# Mutating a nanobody against a Selenomonas montiformis adenylyltransferase/cytidyltransferase family protein

Target sequence: MKISDVVAKHKKYHVGYIAGVFDLFHIGHLNMFKRAKEQCEYLIVGVVPDEDVIASKHTEPFVPFDERIEMVRSCRYVDEAVRIPVGYGDTDVAWRSLHFDVQFSGSDYEHDPVWLRKKEWLEERGSTMVFFPYTQSTSSTKLKKLIAERLI

Starting nanobody, numbered sequentially along the chain: QVQLQESGGGLVQAGGSLRLSCAASGNIDNIYRSGWYRQAPGKEREFVASISSSDITQYADSVKGRFTISRDNAKNTVYLQMNSLKPEDTAVYYCAVRVSVMTRRIRVIEYWGQGTQVTVSS

Co-folded model of the target and the binder:
């Protein structure tokens, strides 16, 4: 029995990438990693540092960067967790640094012209982007809203 | 280290066909994806086609249905069959391969051939 018949032959991609904030880590985040790892042999997850979250969302994350990346790094589906060197949406910067074969993103962006242009940019360079269907009701937004309602 | 040698370029009339070959030598066991890129004068290099070690293919939209990428594992050679050639296909065609290396983290390295000229006359 050849190793090629057993190990790598069912995974479509070699190096995969997901970027995100991963504030208030929950099952939706974990399921996204699981789905990505089913399609790639090595999964890199980029975590947005605190200063970039503040710059883009104008609020601090609930959980500091060092704790957010440690939660991500501890997931069994994650082979490598990295600090994103530049902002969350900078696919070109991340790709030039990491040279991944596929970026995974949530389905909310599947019809977004900006994200479709990022996909085209990757495909011009022999890589691609895959969008996952939405499958989980828990989100950081829902959790933050619930917390705010209870702090009165 | 990986060395790549392209061949099969040349002059052809529009509507014609060519087959490019890329022979790989050296430390080829870690090649996981092989592909073709092209660069026309005054333009940036652009992706044409690629094939993985599991025979998963990817094509640029401009060549879908006209070009076919394939592998011959016994010869360590990747082919690009180019049919229905158009003058806009005129370019230097480069073979490239992706190799992954694990140190503290995974590193993806691309190796490139020197290129072969394809000229399509009208």
């Amino acid at each position: 029995m050849k190793i090629s018949d057993v190990v790598a032959k069912h995974k479509k991609y070699h190096v995969g990438y997901i970027a995100g904030v991963f504030d208030l880590f929950h099952i939706g985040h974990l399921n996204m990693f699981k789905r990505a790892k089913e399609q790639c042999e090595y999964l890199i997850v980029g975590v947005v540092p605190d200063e970039d979250v503040i710059a883009s969302k104008h609020t601090e994350p609930f959980v500091p960067f060092d704790e957010r990346i440690e939660m991500v790094r501890s997931c069994r589906y994650v082979d490598e967790a990295v600090r994103i060197p530049v902002g969350y949406g900078d696919t070109d910067v991340a790709w030039r640094s990491l040279h991944f074969d596929v970026q995974f993103s949530g389905s909310d962006y599947e019809h977004d012209p900006v994200w479709l242009r990022k996909k085209e940019w990757l495909e011009e360079r022999g890589s691609t982007m895959v969008f996952f269907p939405y499958t989980q009701s828990t989100s950081s937004t829902k959790l933050k809203k619930l917390i705010a309602e209870r702090l009165i | 280290q990986v060395q790549l040698q392209e061949s099969g370029g040349g002059l052809v009339q529009a509507g014609g066909s060519l087959r490019l070959s890329c022979a790989a030598s050296g430390n080829i066991d870690n090649i996981y994806r092989s592909g073709w890129y092209r660069q026309a004068p005054g333009k940036e290099r652009e992706f044409v086609a690629s094939i993985s070690s599991s025979d998963i293919t990817q094509y640029a939209d401009s060549v879908k249905g006209r070009f076919t990428i394939s592998r011959d594992n016994a010869k360590n050679t990747v082919y690009l069959q180019m049919n229905s050639l158009k003058p806009e296909d005129t370019a230097v065609y480069y073979c490239a391969v992706r190799v992954s290396v694990m140190t503290r983290r995974i590193r993806v390295i691309e190796y490139w051939g020197q290129g072969t000229q394809v000229t399509v006359s009208s």

Every structure and effect on binding described here came from calculation, not from experiment.

## Step 1: Ser53→Arg

Ser53→Arg, in CDR2, left predicted binding unchanged. The serine had made no consistent contact, whereas arginine lay against target His10, hydrogen-bonded to His14 and formed a salt bridge with Glu41. These additions brought no net benefit, and the starting nanobody remained the reference, the design to beat.

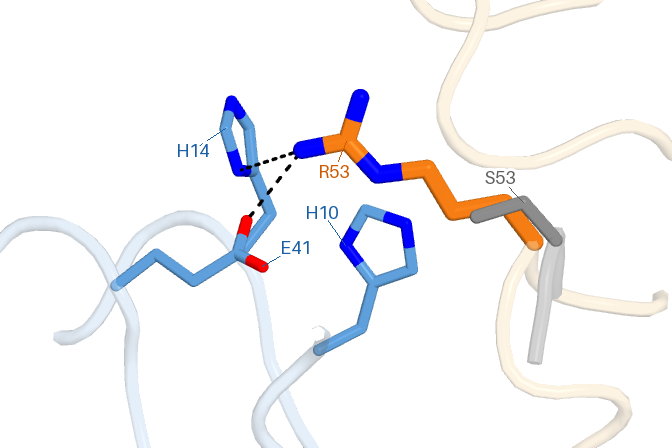
Ser53→Arg near target His10, His14 and Glu41, with the old side chain gray, the new one orange and target residues blue. Each close-up shows one of several predicted models, with close polar atoms joined by dashes; the discussion ignores those that don't recur across predictions.

## Step 2: Arg33→Lys and Ser53→Arg

Pairing Arg33→Lys in CDR1 with Ser53→Arg was predicted to improve binding. Unlike the unengaged Arg33, lysine formed a salt bridge with target Asp101 and a hydrogen bond to the Gly126 backbone. Arg53 again met target His10 and His14. Elsewhere, nanobody Ile106 gained a backbone hydrogen bond with target Tyr42, while nanobody Tyr32 lost its bond to Asp101 and Tyr37 let go of target Arg125.

Since Arg53 alone had been neutral, the comparison pointed to Lys33, whose shorter side chain may place its charge better between these target loops. Both mutations entered the reference.

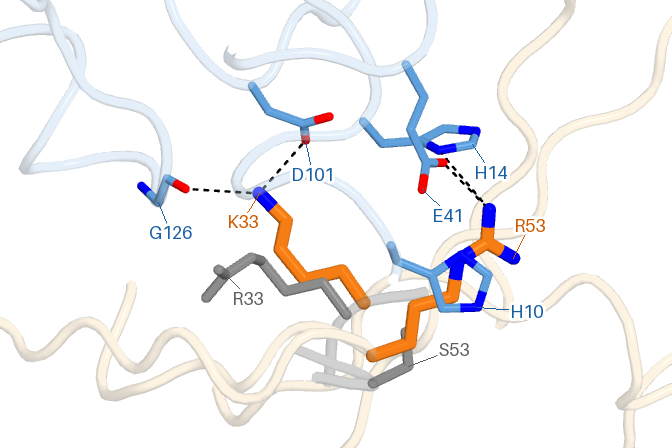
Arg33→Lys and Ser53→Arg with target His10, His14, Glu41, Asp101 and Gly126.

## Step 3: Arg98→Ile and Ile106→Arg

The CDR3 mutations Arg98→Ile and Ile106→Arg were strongly disfavored by the calculation. Ile98 touched target His99 but could not replace the salt bridge with Asp101. Arg106 spread over target Val15, Tyr42 and Ile44 without retaining the backbone bond to Tyr42, and the nanobody shifted. Removing one charge and placing another against hydrophobic strand residues may both have been costly. The reference stood.

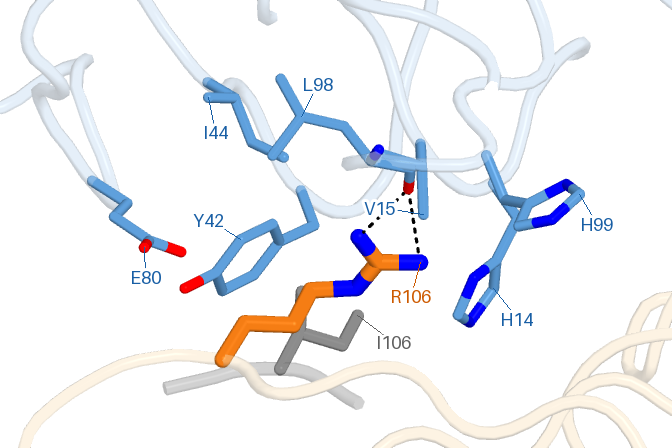
Ile106→Arg among target Val15, Tyr42, Ile44 and Glu80.

## Step 4: Ser52→Gly and Arg98→Gly

Ser52→Gly with Arg98→Gly produced a large predicted loss, and the nanobody could not be placed reliably. Ser52 had no lasting contact to give up, so removal of the Arg98 salt bridge to target Asp101 was the likelier cause, although two glycines could also have loosened the loops. Neither was kept.

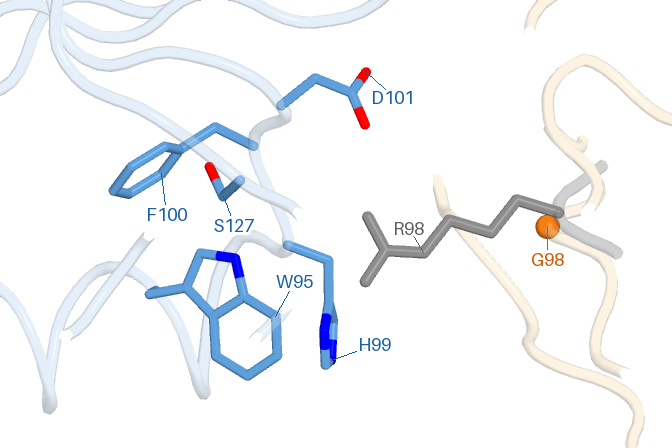
Arg98→Gly near target Trp95, His99, Asp101 and Ser127.

## Step 5: Gln58→Met and Met102→Thr

Predicted binding improved with Gln58→Met in CDR2 and Met102→Thr in CDR3. Gln58 had rested on target Gly126 and hydrogen-bonded to the Ser127 backbone. Methionine gave up that bond but lay along Glu123, Gly126 and Ser127, where a target helix runs into a loop. Thr102 only grazed target Tyr42, on which Met102 had rested. A flexible nonpolar chain may suit the helix end, but the two effects were not separated. The pair became part of the reference.

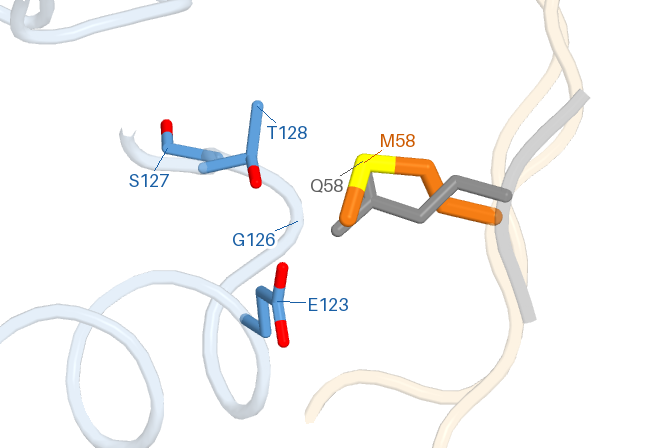
Gln58→Met beside target Glu123, Gly126, Ser127 and Thr128.

## Step 6: Ile56→Leu

The calculation favored Ile56→Leu in CDR2. Isoleucine had contacted target Lys12, while leucine reached both Lys12 and Tyr13, and nanobody Ser54 also settled against Lys12. Leucine branches farther from the backbone, which probably fitted this target loop better without any change in size or polarity. Leu56 was carried forward.

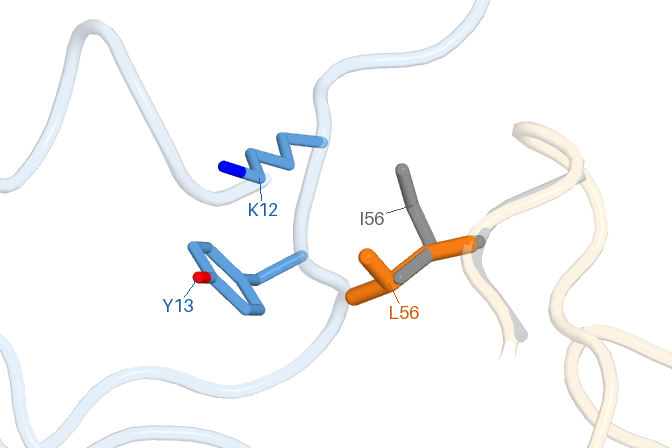
Ile56→Leu against target Lys12 and Tyr13.

## Step 7: Tyr32→Ile and Tyr59→Ala

Tyr32→Ile and Tyr59→Ala together were predicted to impair binding severely and were dropped. Ile32 still leaned on target His14, and Tyr59 had only brushed target Glu123, so the contacts did not explain the loss. Tyr59 may have helped support the nanobody's own structure.

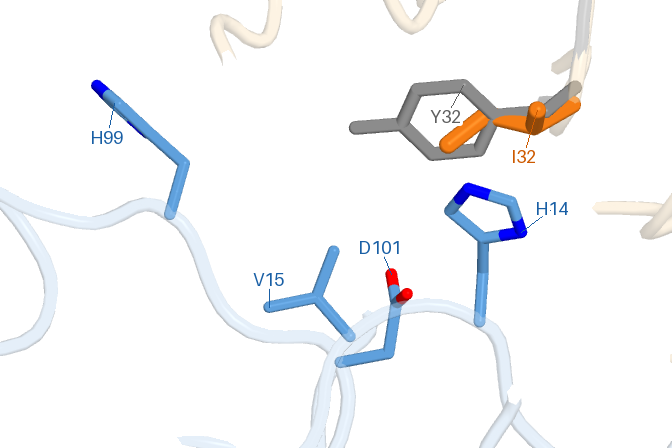
Tyr32→Ile near target His14, Val15, His99 and Asp101.

## Step 8: Tyr32→Leu and Ser100→Pro

With Tyr32→Leu and Ser100→Pro, predicted binding fell sharply and no dependable pose emerged. Both original residues had engaged target His14, the tyrosine by packing and the serine through a hydrogen bond. Proline lacks a hydroxyl and restricts the backbone, so it may have disturbed CDR3. The reference was retained.

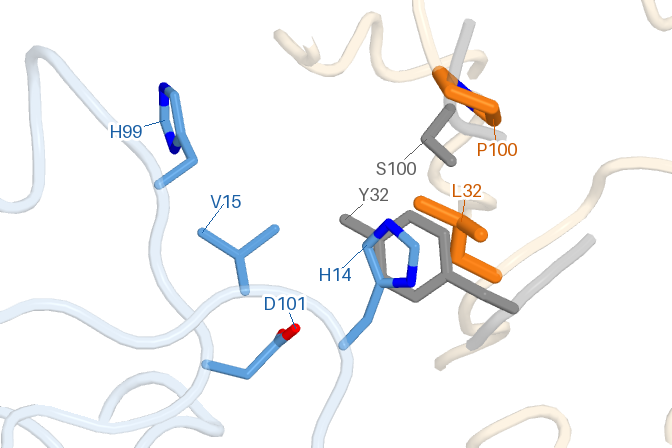
Tyr32→Leu and Ser100→Pro around target His14, Val15, His99 and Asp101.

## Step 9: Arg53→Phe and Ser54→Pro

The adjacent mutations Arg53→Phe and Ser54→Pro gave a large predicted loss. Phenylalanine preserved the contact with target His10. Ser54, however, had nestled against target Lys12 and hydrogen-bonded to its backbone, whereas proline touched His10 instead. Losing that polar link plausibly contributed, and the pair was discarded.

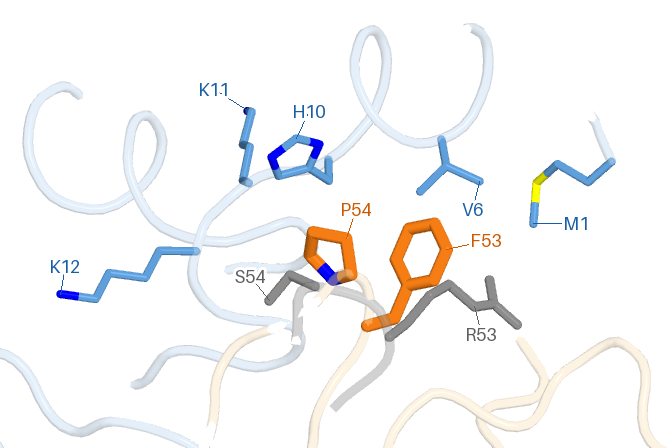
Arg53→Phe and Ser54→Pro near target His10, Lys11 and Lys12.

## Step 10: Ser100→Arg and Ile106→Ser

Ser100→Arg with Ile106→Ser was heavily disfavored by the calculation, which found no trustworthy pose. Arginine may have been too bulky where serine had bonded to target His14, and Ser106 offered little of the nonpolar surface that isoleucine had laid on target Tyr42. Neither mutation was adopted.

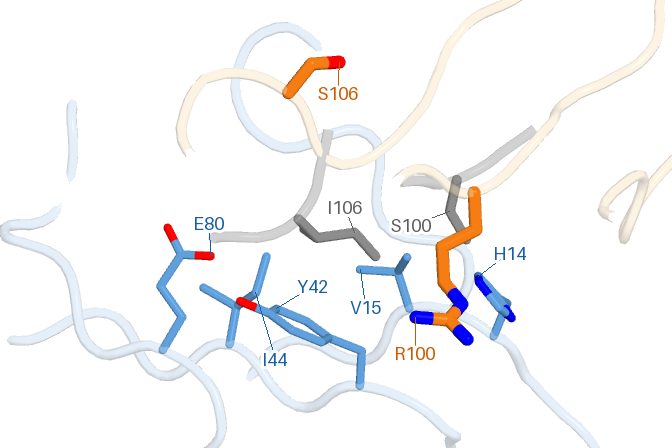
Ser100→Arg and Ile106→Ser, overlaid on the reference pose, with target His14, Val15, Tyr42, Ile44 and Glu80.

## Step 11: Ser50→Leu and Arg53→Gly

Ser50→Leu and Arg53→Gly greatly reduced predicted binding and left the pose uncertain. Ser50 had sat just within reach of target Gly126, where leucine might not fit, and glycine removed the side chain that met target His10. Either could have mattered, and the reference stayed in place.

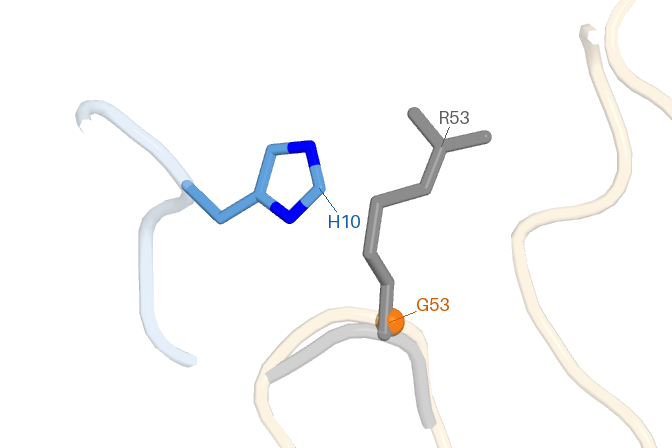
Arg53→Gly beside target His10.

## Step 12: Ser34→Met

Predicted binding was unchanged by Ser34→Met in CDR1. Neither residue made sustained contact with the target, so the extra nonpolar bulk apparently had nothing to engage. Ser34 was retained.

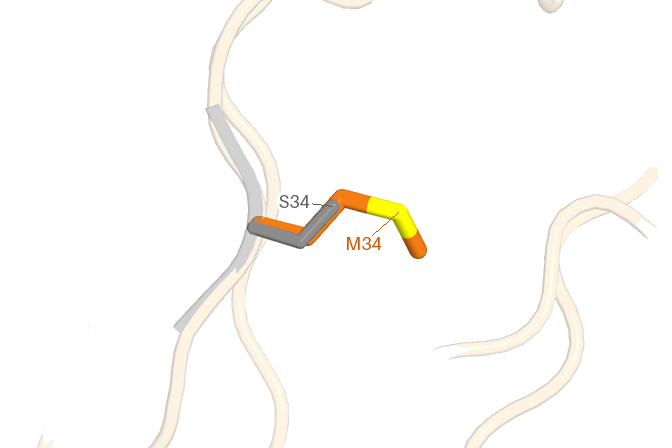
Ser34→Met, with no target residue near enough to be drawn.

## Step 13: Met58→Gly and Ser100→Gly

A large predicted loss followed Met58→Gly and Ser100→Gly. Packing on target Glu123 and Gly126 dwindled to a faint touch on Glu123, and the hydrogen bond to target His14 disappeared. The nanobody shifted, pulling its Ile106 off target Tyr42. New contacts from nanobody Arg107 to target Ile44 and Glu80 evidently did not compensate, and the variant was set aside.

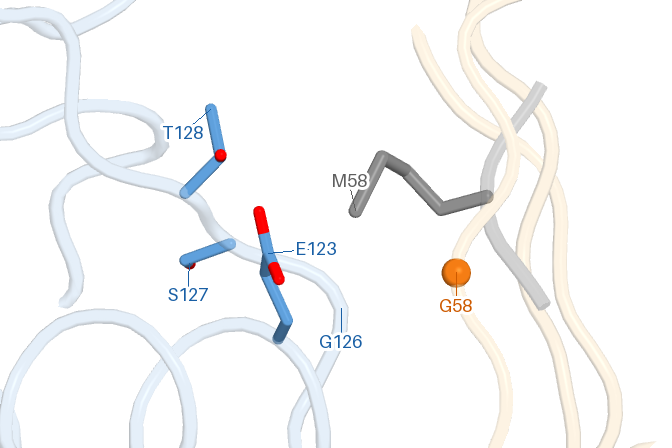
Met58→Gly near target Glu123, Gly126, Ser127 and Thr128.

## Step 14: Arg53→Tyr and Ile106→Arg

Arg53→Tyr combined with Ile106→Arg was predicted to impair binding markedly. Tyrosine maintained contact with target His10, but Arg106 lost both the packing and the backbone bond to target Tyr42. Nanobody Ser54 and Arg105 also lost packing, although Arg107 gained a salt bridge with target Glu80. As in step 3, arginine seemed a poor substitute for Ile106, though it was never tested alone. The reference held.

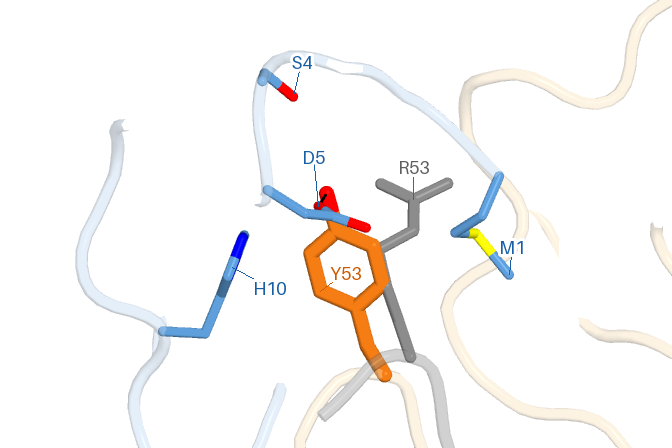
Arg53→Tyr near target Met1, Ser4, Asp5 and His10.

## Step 15: Ser52→Glu

Ser52→Glu made no appreciable difference to predicted binding and was not kept. Serine had skimmed target Lys12. Glutamate brought a negative charge close to target Asp101, and nanobody Arg98 lost a hydrogen bond to the target His99 backbone. The contacts did not reveal why these apparent drawbacks were tolerated.

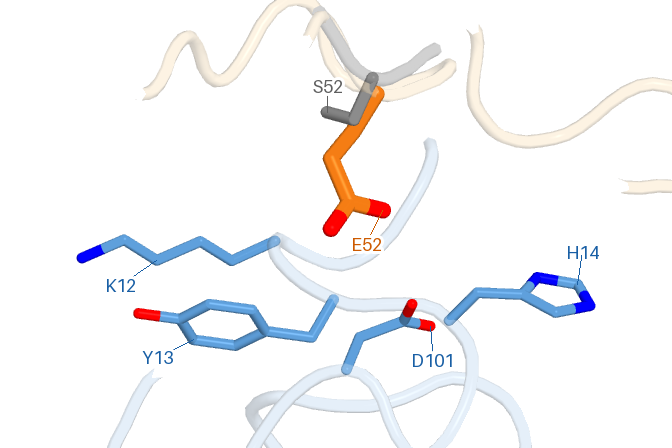
Ser52→Glu among target Lys12, Tyr13, His14 and Asp101.

## Step 16: Val108→Ile and Ile109→Thr

The calculation was indifferent to Val108→Ile with Ile109→Thr. Valine's packing on target His99 gave way to glancing contacts with Val15, Leu98 and His99, while position 109 stayed disengaged. The larger side chain at 108 apparently fitted no better, so the reference was unaltered.

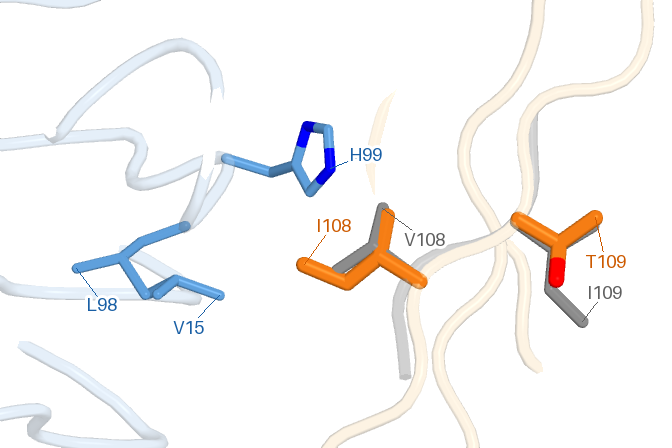
Val108→Ile and Ile109→Thr with target Val15, Leu98 and His99.

## Step 17: Tyr32→Thr and Arg53→Asn

Tyr32→Thr and Arg53→Asn left predicted binding about the same and were not adopted. Threonine still lay against target His14 and asparagine against His10, while nanobody Ser100 added packing on His14. Neither the ring at 32 nor the charge at 53 therefore seemed essential, which cast more suspicion on the partner mutations in earlier losses involving these positions.

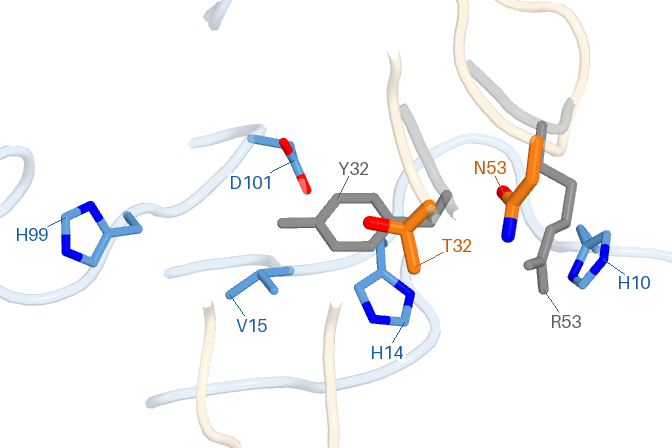
Tyr32→Thr and Arg53→Asn near target His10, His14, Val15, His99 and Asp101.

## The resulting nanobody

The best design was the reference from step 6, carrying Arg33→Lys, Ser53→Arg, Ile56→Leu, Gln58→Met and Met102→Thr. Its predicted binding was much better than that of the starting nanobody, and its interface was modelled with confidence.

Final sequence: QVQLQESGGGLVQAGGSLRLSCAASGNIDNIYKSGWYRQAPGKEREFVASISRSDLTMYADSVKGRFTISRDNAKNTVYLQMNSLKPEDTAVYYCAVRVSVTTRRIRVIEYWGQGTQVTVSS

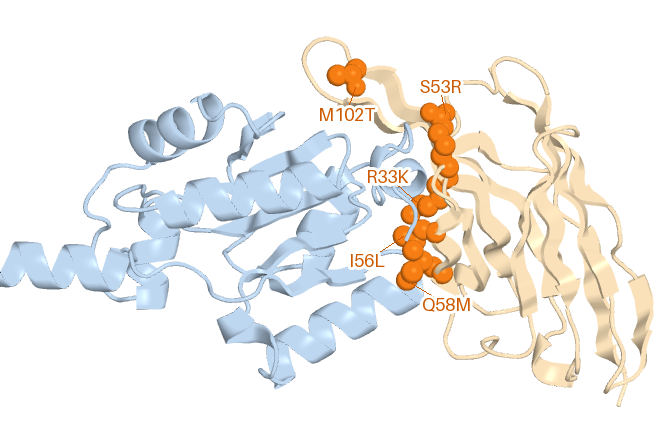
The final complex, with the target pale blue, the nanobody pale orange and the mutated side chains as orange spheres.

## What the predictions favored against this target

The predictions favored positive charges from nanobody Lys33 and Arg98 at target Asp101. They also favored nonpolar side chains on the surrounding surfaces: Leu56 on target Lys12 and Tyr13, Met58 and framework Phe47 along the target's Glu123–Gly126 stretch, and Ile106 on target Tyr42. Small hydrogen-bonding serines at nanobody positions 54 and 100 suited the target's Lys12 backbone and His14, respectively. Nanobody positions 32 and 53 tolerated smaller polar residues, and mutations at 34, 108 and 109 offered no gain.

The changes to avoid were those that replaced nanobody Arg98, Ser100 or Ile106, or brought glycine or proline into the contacting loops. Each appeared in heavy predicted losses, but always alongside a second mutation, so its individual cost remained an inference.